# Mutating a minibinder against a cyanobacterial diphosphokinase

The target was 2-amino-4-hydroxy-6-hydroxymethyldihydropteridine diphosphokinase from Cyanobacteriota: MPPLDEIPLAVALGSNQPSAVGSPRQTLLAVRPLLERLLLDWAAQDLRFRWSALHDTAPMGGPADQPRYCNAVVLVKGVQGQPMATAALDLLDGLQGLEARFGRDRSREQRWGPRSLDLDVLFWGELRLEHPRLMLPHPRLHLREFVLAPLLEAMQGSPKPLSPGRPDPAAPGRDC

The starting design was a 70-residue minibinder: DEDDYYRKNNREYISSLKKLIRALEDWKKNGDIDETDLYILARLFKWIAERADKSAVEEEFELFRRVLFR

Predicted complex (target, then binder):
């Protein structure tokens, strides 16, 4: 069991439609520092962030010709205190505000349609939450390769070049 | 036909559990995993295995335990 001041939190990011800042890749790159600020403000403490690379993935379901996704996961360490439903819902409010900043309009969305930005809480420690707005752990965490692979990558850290002058080995599904 | 449906559903859970087992094997081989990461991996495994038919994933559960405590 990790100590209470080290309880992990994970957030998934996805985009398969341009935003005001550009492509899905450009969108996720712009979101990363904003999401870190959001999490720091939400937790009101220092945090450690471990990011996956950006992954290019096929859309799951929906119409033919739906654009491919750019996906990433951030693992957040250092959140202190017991995971609580009210704090998780406050985080969700912040995440939805950030989505709206990048052009997501939930009042007009089609189910299974393209998204300029998706931010999902995957889990926060051992919190089990069945709220109409938020299910924790995320109910599709295990069924989505575009979540599980980046999550495992974030847990291990990103691969890095091991030898000077050598290209980094390409990983499947990475390269938005 | 109904049996094929359940087997297909369990195959997705089994595939995910096998990915977690491979991740644990790789991490132990490479030698640099902290306790928090190990805890997260174990919780993910348990969470996924709970959604499957328990009899269908018993083998993966035992293998994960063996790799974890090896």

The site on the target combined a hydrophobic patch (F123, L148, L151, L152 and M155) with a loop running from P137 to R144, bordered by charged residues including K77, E126 and R128. The binder met it with its first two helices and the loop between them. Nothing here was measured: every structure and every effect on binding is a prediction.

In each round, a script mutated the best design so far, called the incumbent, and the variant was compared with it. Mutations always refer to the binder.

Round 1. T36Y replaced a threonine on helix 2 that only grazed the target's P2, E6 and K77. With this mutation, predicted binding went down, and the starting design stayed. The tyrosine lay against target residues P2, E6, I7 and P8, but the binder's D34 now sat near the like-charged E6, and its W47 lost contact with the target's H138 and L141. Accommodating the ring may have cost more elsewhere than it gained locally.

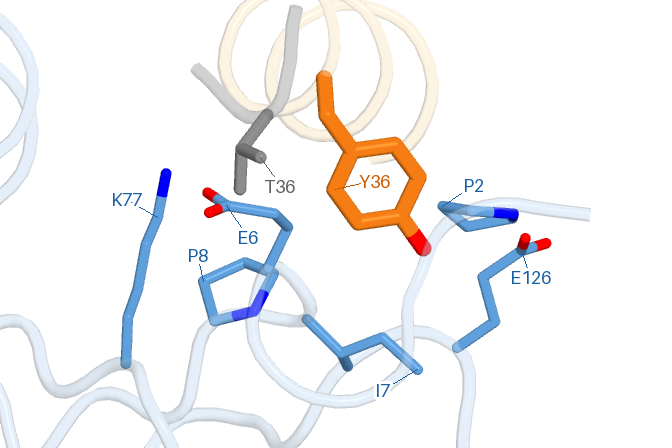
T36Y beside target residues P2, E6, I7, P8 and K77, with the old side chain in gray, the new one in orange and the target's residues in blue. In every panel, a dashed line is a polar contact in that particular model; the text follows the consensus of the predictions, so the two can differ.

Round 2. Y39M and R51H both changed helix 2. Y39 had rested on the target's M1, P2 and E126, hydrogen bonding to the last, while R51 had leaned on the target's H142. The variant showed essentially unchanged predicted binding and was not kept. Neither new residue held a steady contact, which suggests that the original contacts contributed little in this design.

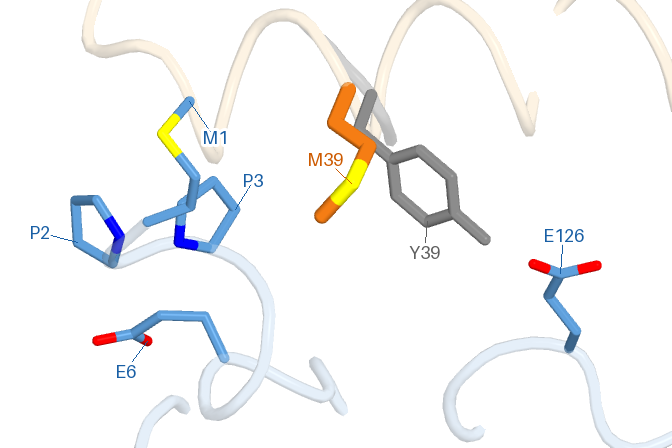
Y39M with target residues M1, P2, P3, E6 and E126.

Round 3. S16L on helix 1 came with L44M on helix 2. The serine had hydrogen bonded to the backbone of the target's H142, and the leucine had nestled against the target's F123 and L151. The variant was predicted to associate far less readily than the incumbent and was dropped. It could not be placed reliably on the target, so there were no contacts to explain the loss or to divide it between the mutations.

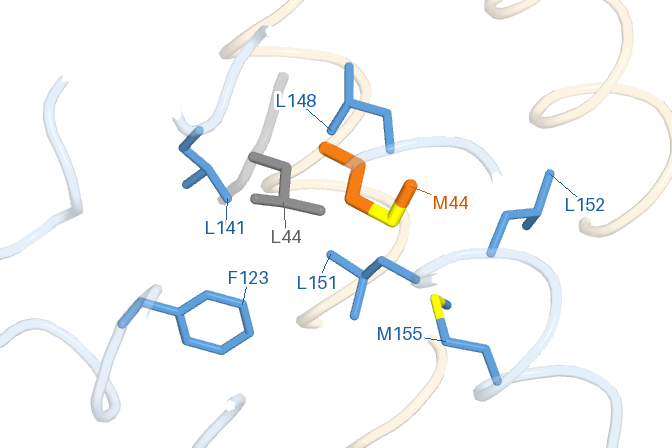
L44M among target residues F123, L141, L148, L151, L152 and M155.

Round 4. R43N replaced a helix 2 arginine that formed a salt bridge with the target's E126 and lay close to its positively charged R128. When the binder took on this mutation, the result was a large improvement in predicted binding, and the variant became the incumbent. The asparagine only brushed the target's G125 and E126. The binder's K46 now paired with E126, and its T36 and Y39 settled against the target's P8. Removing the arginine plausibly eased repulsion from R128 while the lysine took over the salt bridge.

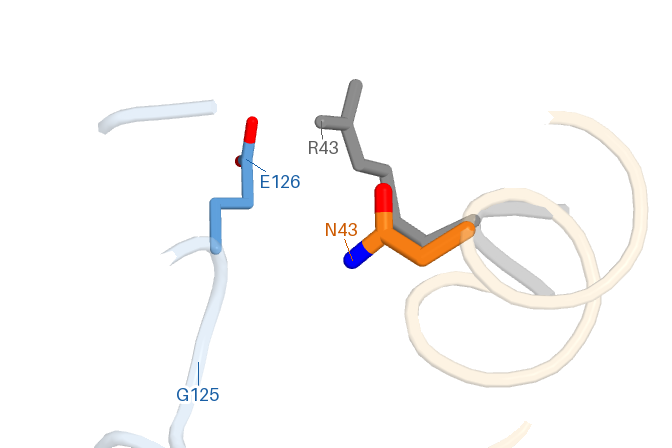
R43N next to target residues G125 and E126.

Round 5. W27E changed a helix 1 tryptophan that lay across the target's M155 and Q156. Computed affinity declined steeply from the incumbent's, so W27 stayed. The glutamate hydrogen bonded to Q156, but the binder shifted and its K46 lost the salt bridge to the target's E126. A small charged group probably could not replace a broad ring against methionine.

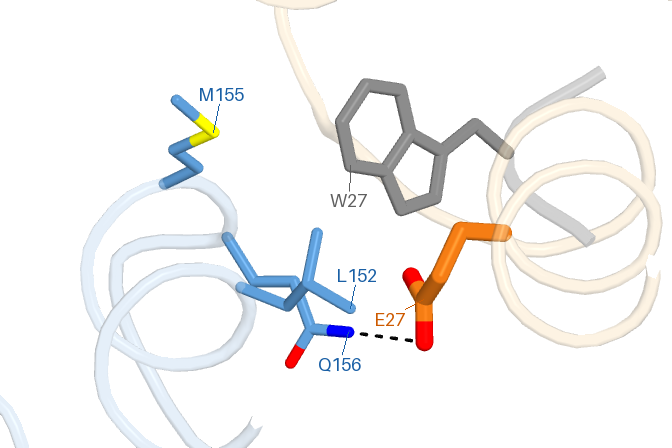
W27E with target residues L152, M155 and Q156.

Round 6. D37N neutralized a helix 2 aspartate that paired with the target's K77 and touched its M155. With this change, predicted binding stayed about level, and the incumbent held. The asparagine still touched M155 and added a hydrogen bond to its backbone, which may have offset the lost salt bridge.

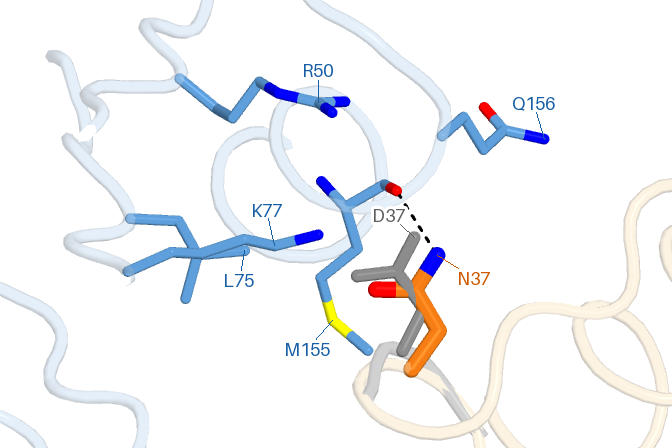
D37N with target residues R50, L75, K77, M155 and Q156.

Round 7. S16L and A23L placed two leucines on helix 1, where S16 had bonded to the target's H142 backbone and A23 had just reached its L152. The variant showed about the same predicted binding and was set aside. L16 made only glancing contact with the target's H142 and L148, as did L23 with L152. Tolerance of S16L here hints that L44M mattered in round 3, although both the background and the partner mutation differed.

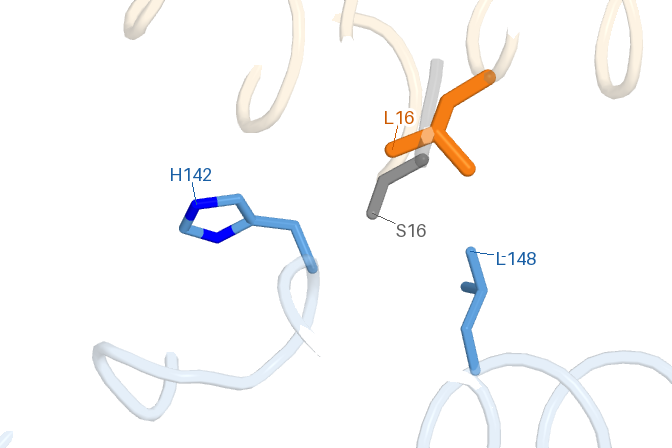
S16L beside target residues H142 and L148.

Round 8. L41W and W47R altered helix 2, where L41 had touched the target's M155 and W47 had rested on its F123, P137 and L141. This variant was expected to associate far less readily than the incumbent and was discarded. No dependable bound arrangement emerged. Crowding at position 41 or a positive charge near the target's R128 could have been responsible, but neither was tested alone.

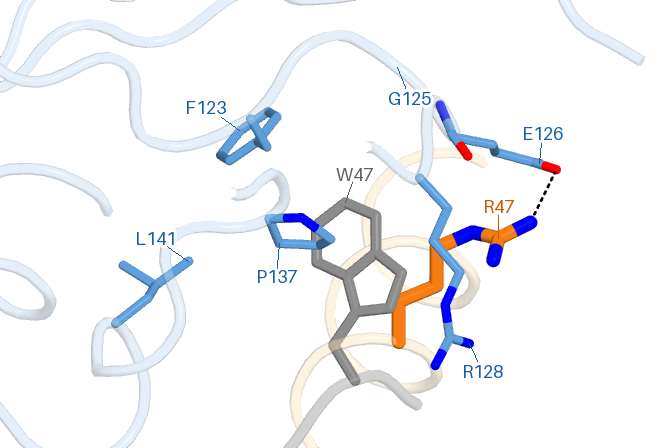
W47R with target residues F123, E126, R128, P137 and L141.

Round 9. L20I swapped a helix 1 leucine, in contact with the target's L152, for its isomer. The modelled result was a loss of binding, so leucine was retained. The isoleucine made no lasting target contact, and the binder's K46 lost its pairing with the target's E126. Isoleucine branches closer to the backbone, so shape seems to have mattered here as well as hydrophobicity.

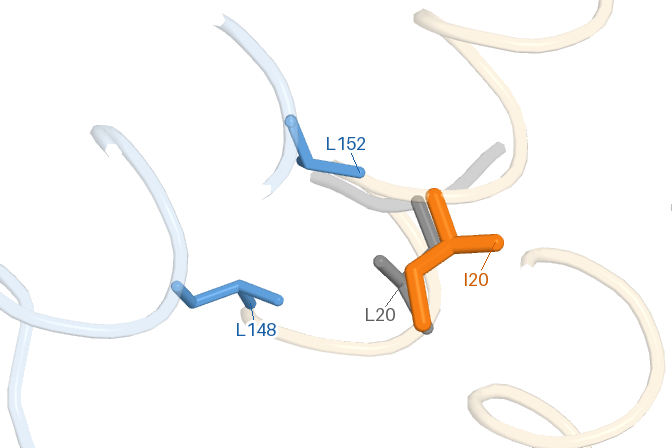
L20I beside target residues L148 and L152.

Round 10. W27Q was combined with D37N. The tryptophan had covered the target's M155 and Q156, and the aspartate had engaged its K77 and M155. Predicted affinity fell below the incumbent's, and neither mutation was kept. Q27 found no steady partner, while N37 again bonded to the M155 backbone. The binder moved, and its Y13 and S16 lost their contacts with the target's H142. Since D37N alone had been neutral, losing the tryptophan was the likelier cause.

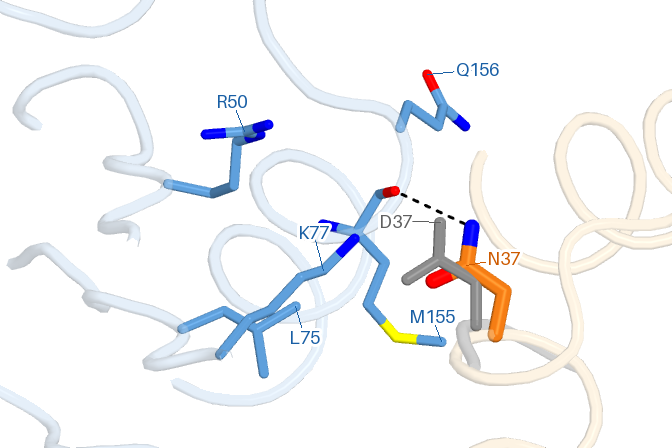
D37N amid target residues R50, L75, K77, M155 and Q156.

Round 11. Y13L and A23S changed helix 1, where Y13 had leaned on the target's H142 and A23 had skimmed its L152. With both mutations, predicted binding went up, and they joined R43N in the new incumbent. L13 kept the H142 contact, and S23 sat more firmly against L152. The binder's E12 also reached H142, and its S15 hydrogen bonded to the target's R144, although its K19 came near that same positive charge. The helix may have seated better, but neither mutation could be credited separately.

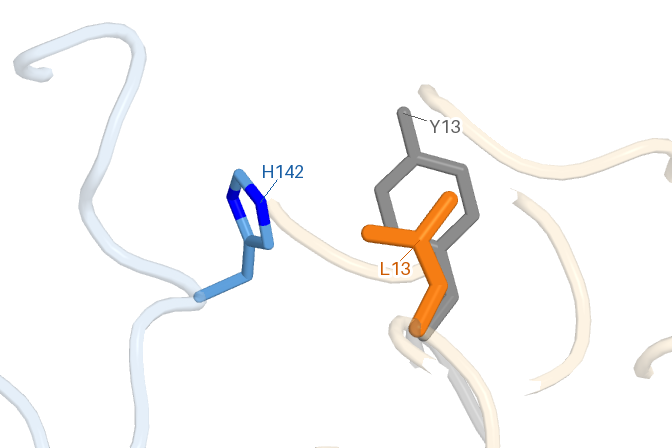
Y13L beside target residue H142.

Round 12. T36I and D37N changed neighbors on helix 2. T36 had touched the target's P8 and K77, while D37 had paired with K77 and touched the target's M155. The variant showed reduced predicted binding and was not adopted. I36 kept the threonine's partners, N37 traded the salt bridge for a bond to the M155 backbone, and the binder's E12 left the target's H142. D37N had been neutral in an earlier incumbent, which casts suspicion on T36I, but the local contacts offered no clear explanation.

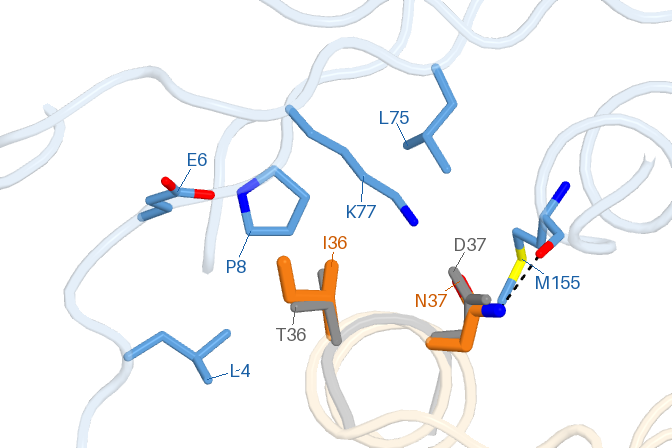
T36I and D37N with target residues E6, P8, L75, K77 and M155.

Round 13. W47T replaced the helix 2 tryptophan lying on the target's F123, P137 and L141. The variant was computed to associate far less readily than the incumbent, which stayed. Threonine scarcely reached the target's R128, P137 and H142. The binder shifted, and its S15 and S16 lost their hydrogen bonds to the target. The large ring probably helped position both helices, a reading that also fits round 8.

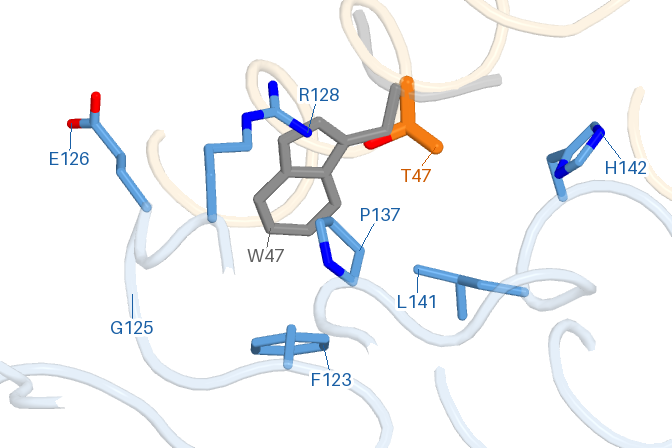
W47T with target residues F123, R128, P137, L141 and H142.

Round 14. N9R lengthened a helix 1 residue that had no regular contact with the target. The predicted result was no real change in binding, and the incumbent remained. The arginine only brushed the target's H142, suggesting that this position was too peripheral to add much.

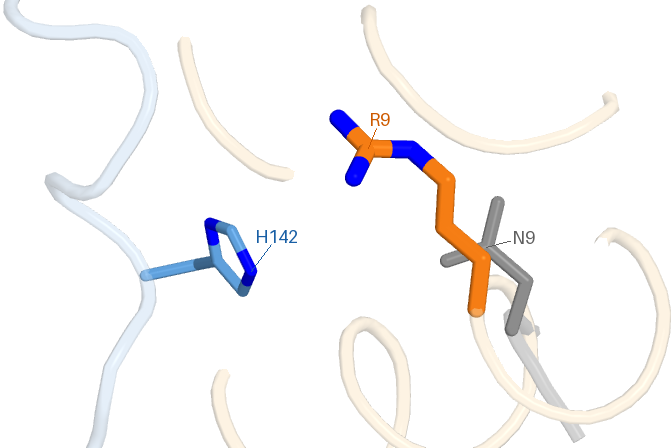
N9R near target residue H142.

Round 15. W27Q, this time alone, replaced the ring that lay over the target's M155 and Q156. Computed affinity dropped far below the incumbent's, and the mutation was rejected. Glutamine hydrogen bonded to Q156, but the binder shifted and its S15 lost the bond to the target's R144. With neutral glutamine faring much as glutamate had, the missing aromatic surface was a better explanation than charge.

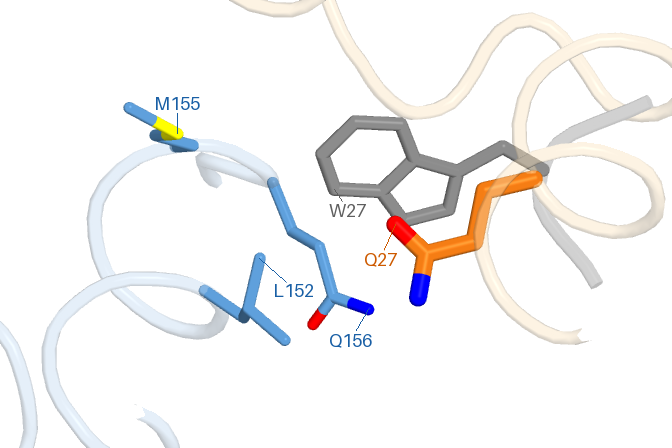
W27Q with target residues L152, M155 and Q156.

Round 16. D34Y replaced an aspartate in the binder's connecting loop that formed a salt bridge with the target's K77. With this mutation, predicted binding went down sharply, so D34 stayed. The tyrosine lay against the target's G157 instead, and the binder's T36 lost contact with the target's P8 and K77. The salt bridge had probably helped hold the start of helix 2 in place.

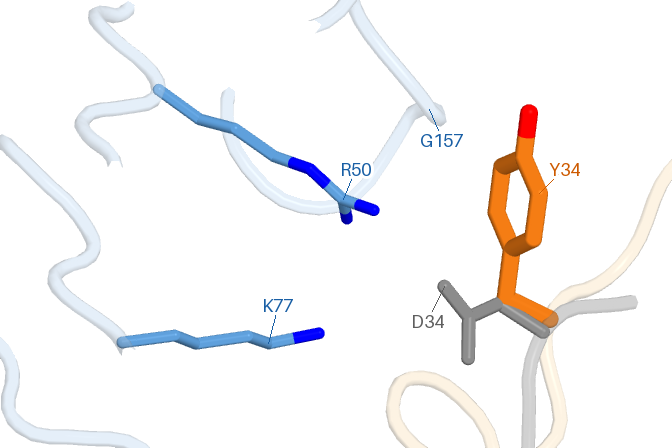
D34Y with target residues R50, K77 and G157.

The best design overall was the incumbent from round 11, which carried Y13L, A23S and R43N. It was predicted to bind far better than the starting design, and its interface was modelled with confidence.

Its sequence was: DEDDYYRKNNRELISSLKKLIRSLEDWKKNGDIDETDLYILANLFKWIAERADKSAVEEEFELFRRVLFR

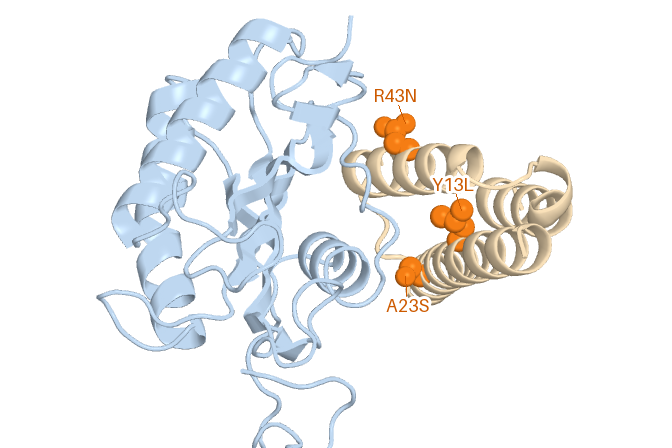
The whole final complex, with the target in pale blue, the binder in pale orange and the side chains changed by Y13L, A23S and R43N as orange spheres.

Against this target, the predictions favored a hydrophobic face anchored by two binder tryptophans: W27 over the target's M155 and Q156, and W47 over its F123, P137 and L141. Every variant with a polar or charged residue at either position lost ground, even when it gained a hydrogen bond. Between these anchors, binder position 20 preferred leucine to isoleucine against the target's L148 and L152. The binder's I40, L44 and I48 completed the face, though none was tested alone.

At the rim, the predictions favored an acid at binder position 34 to meet the target's K77, whereas the charge at position 37 was dispensable when changed alone. The largest predicted gain came from a short, neutral side chain at binder position 43, near the target's opposing charges E126 and R128. On helix 1, leucine at 13 and serine at 23 were favored as a pair, facing the target's H142 and L152.

The predictions argued against giving up either tryptophan, putting arginine at 43 or tyrosine at 34, and probably against enlarging T36. Extra contacts were a poor guide on their own, since a mutation could add them locally while loosening the binder's hold elsewhere.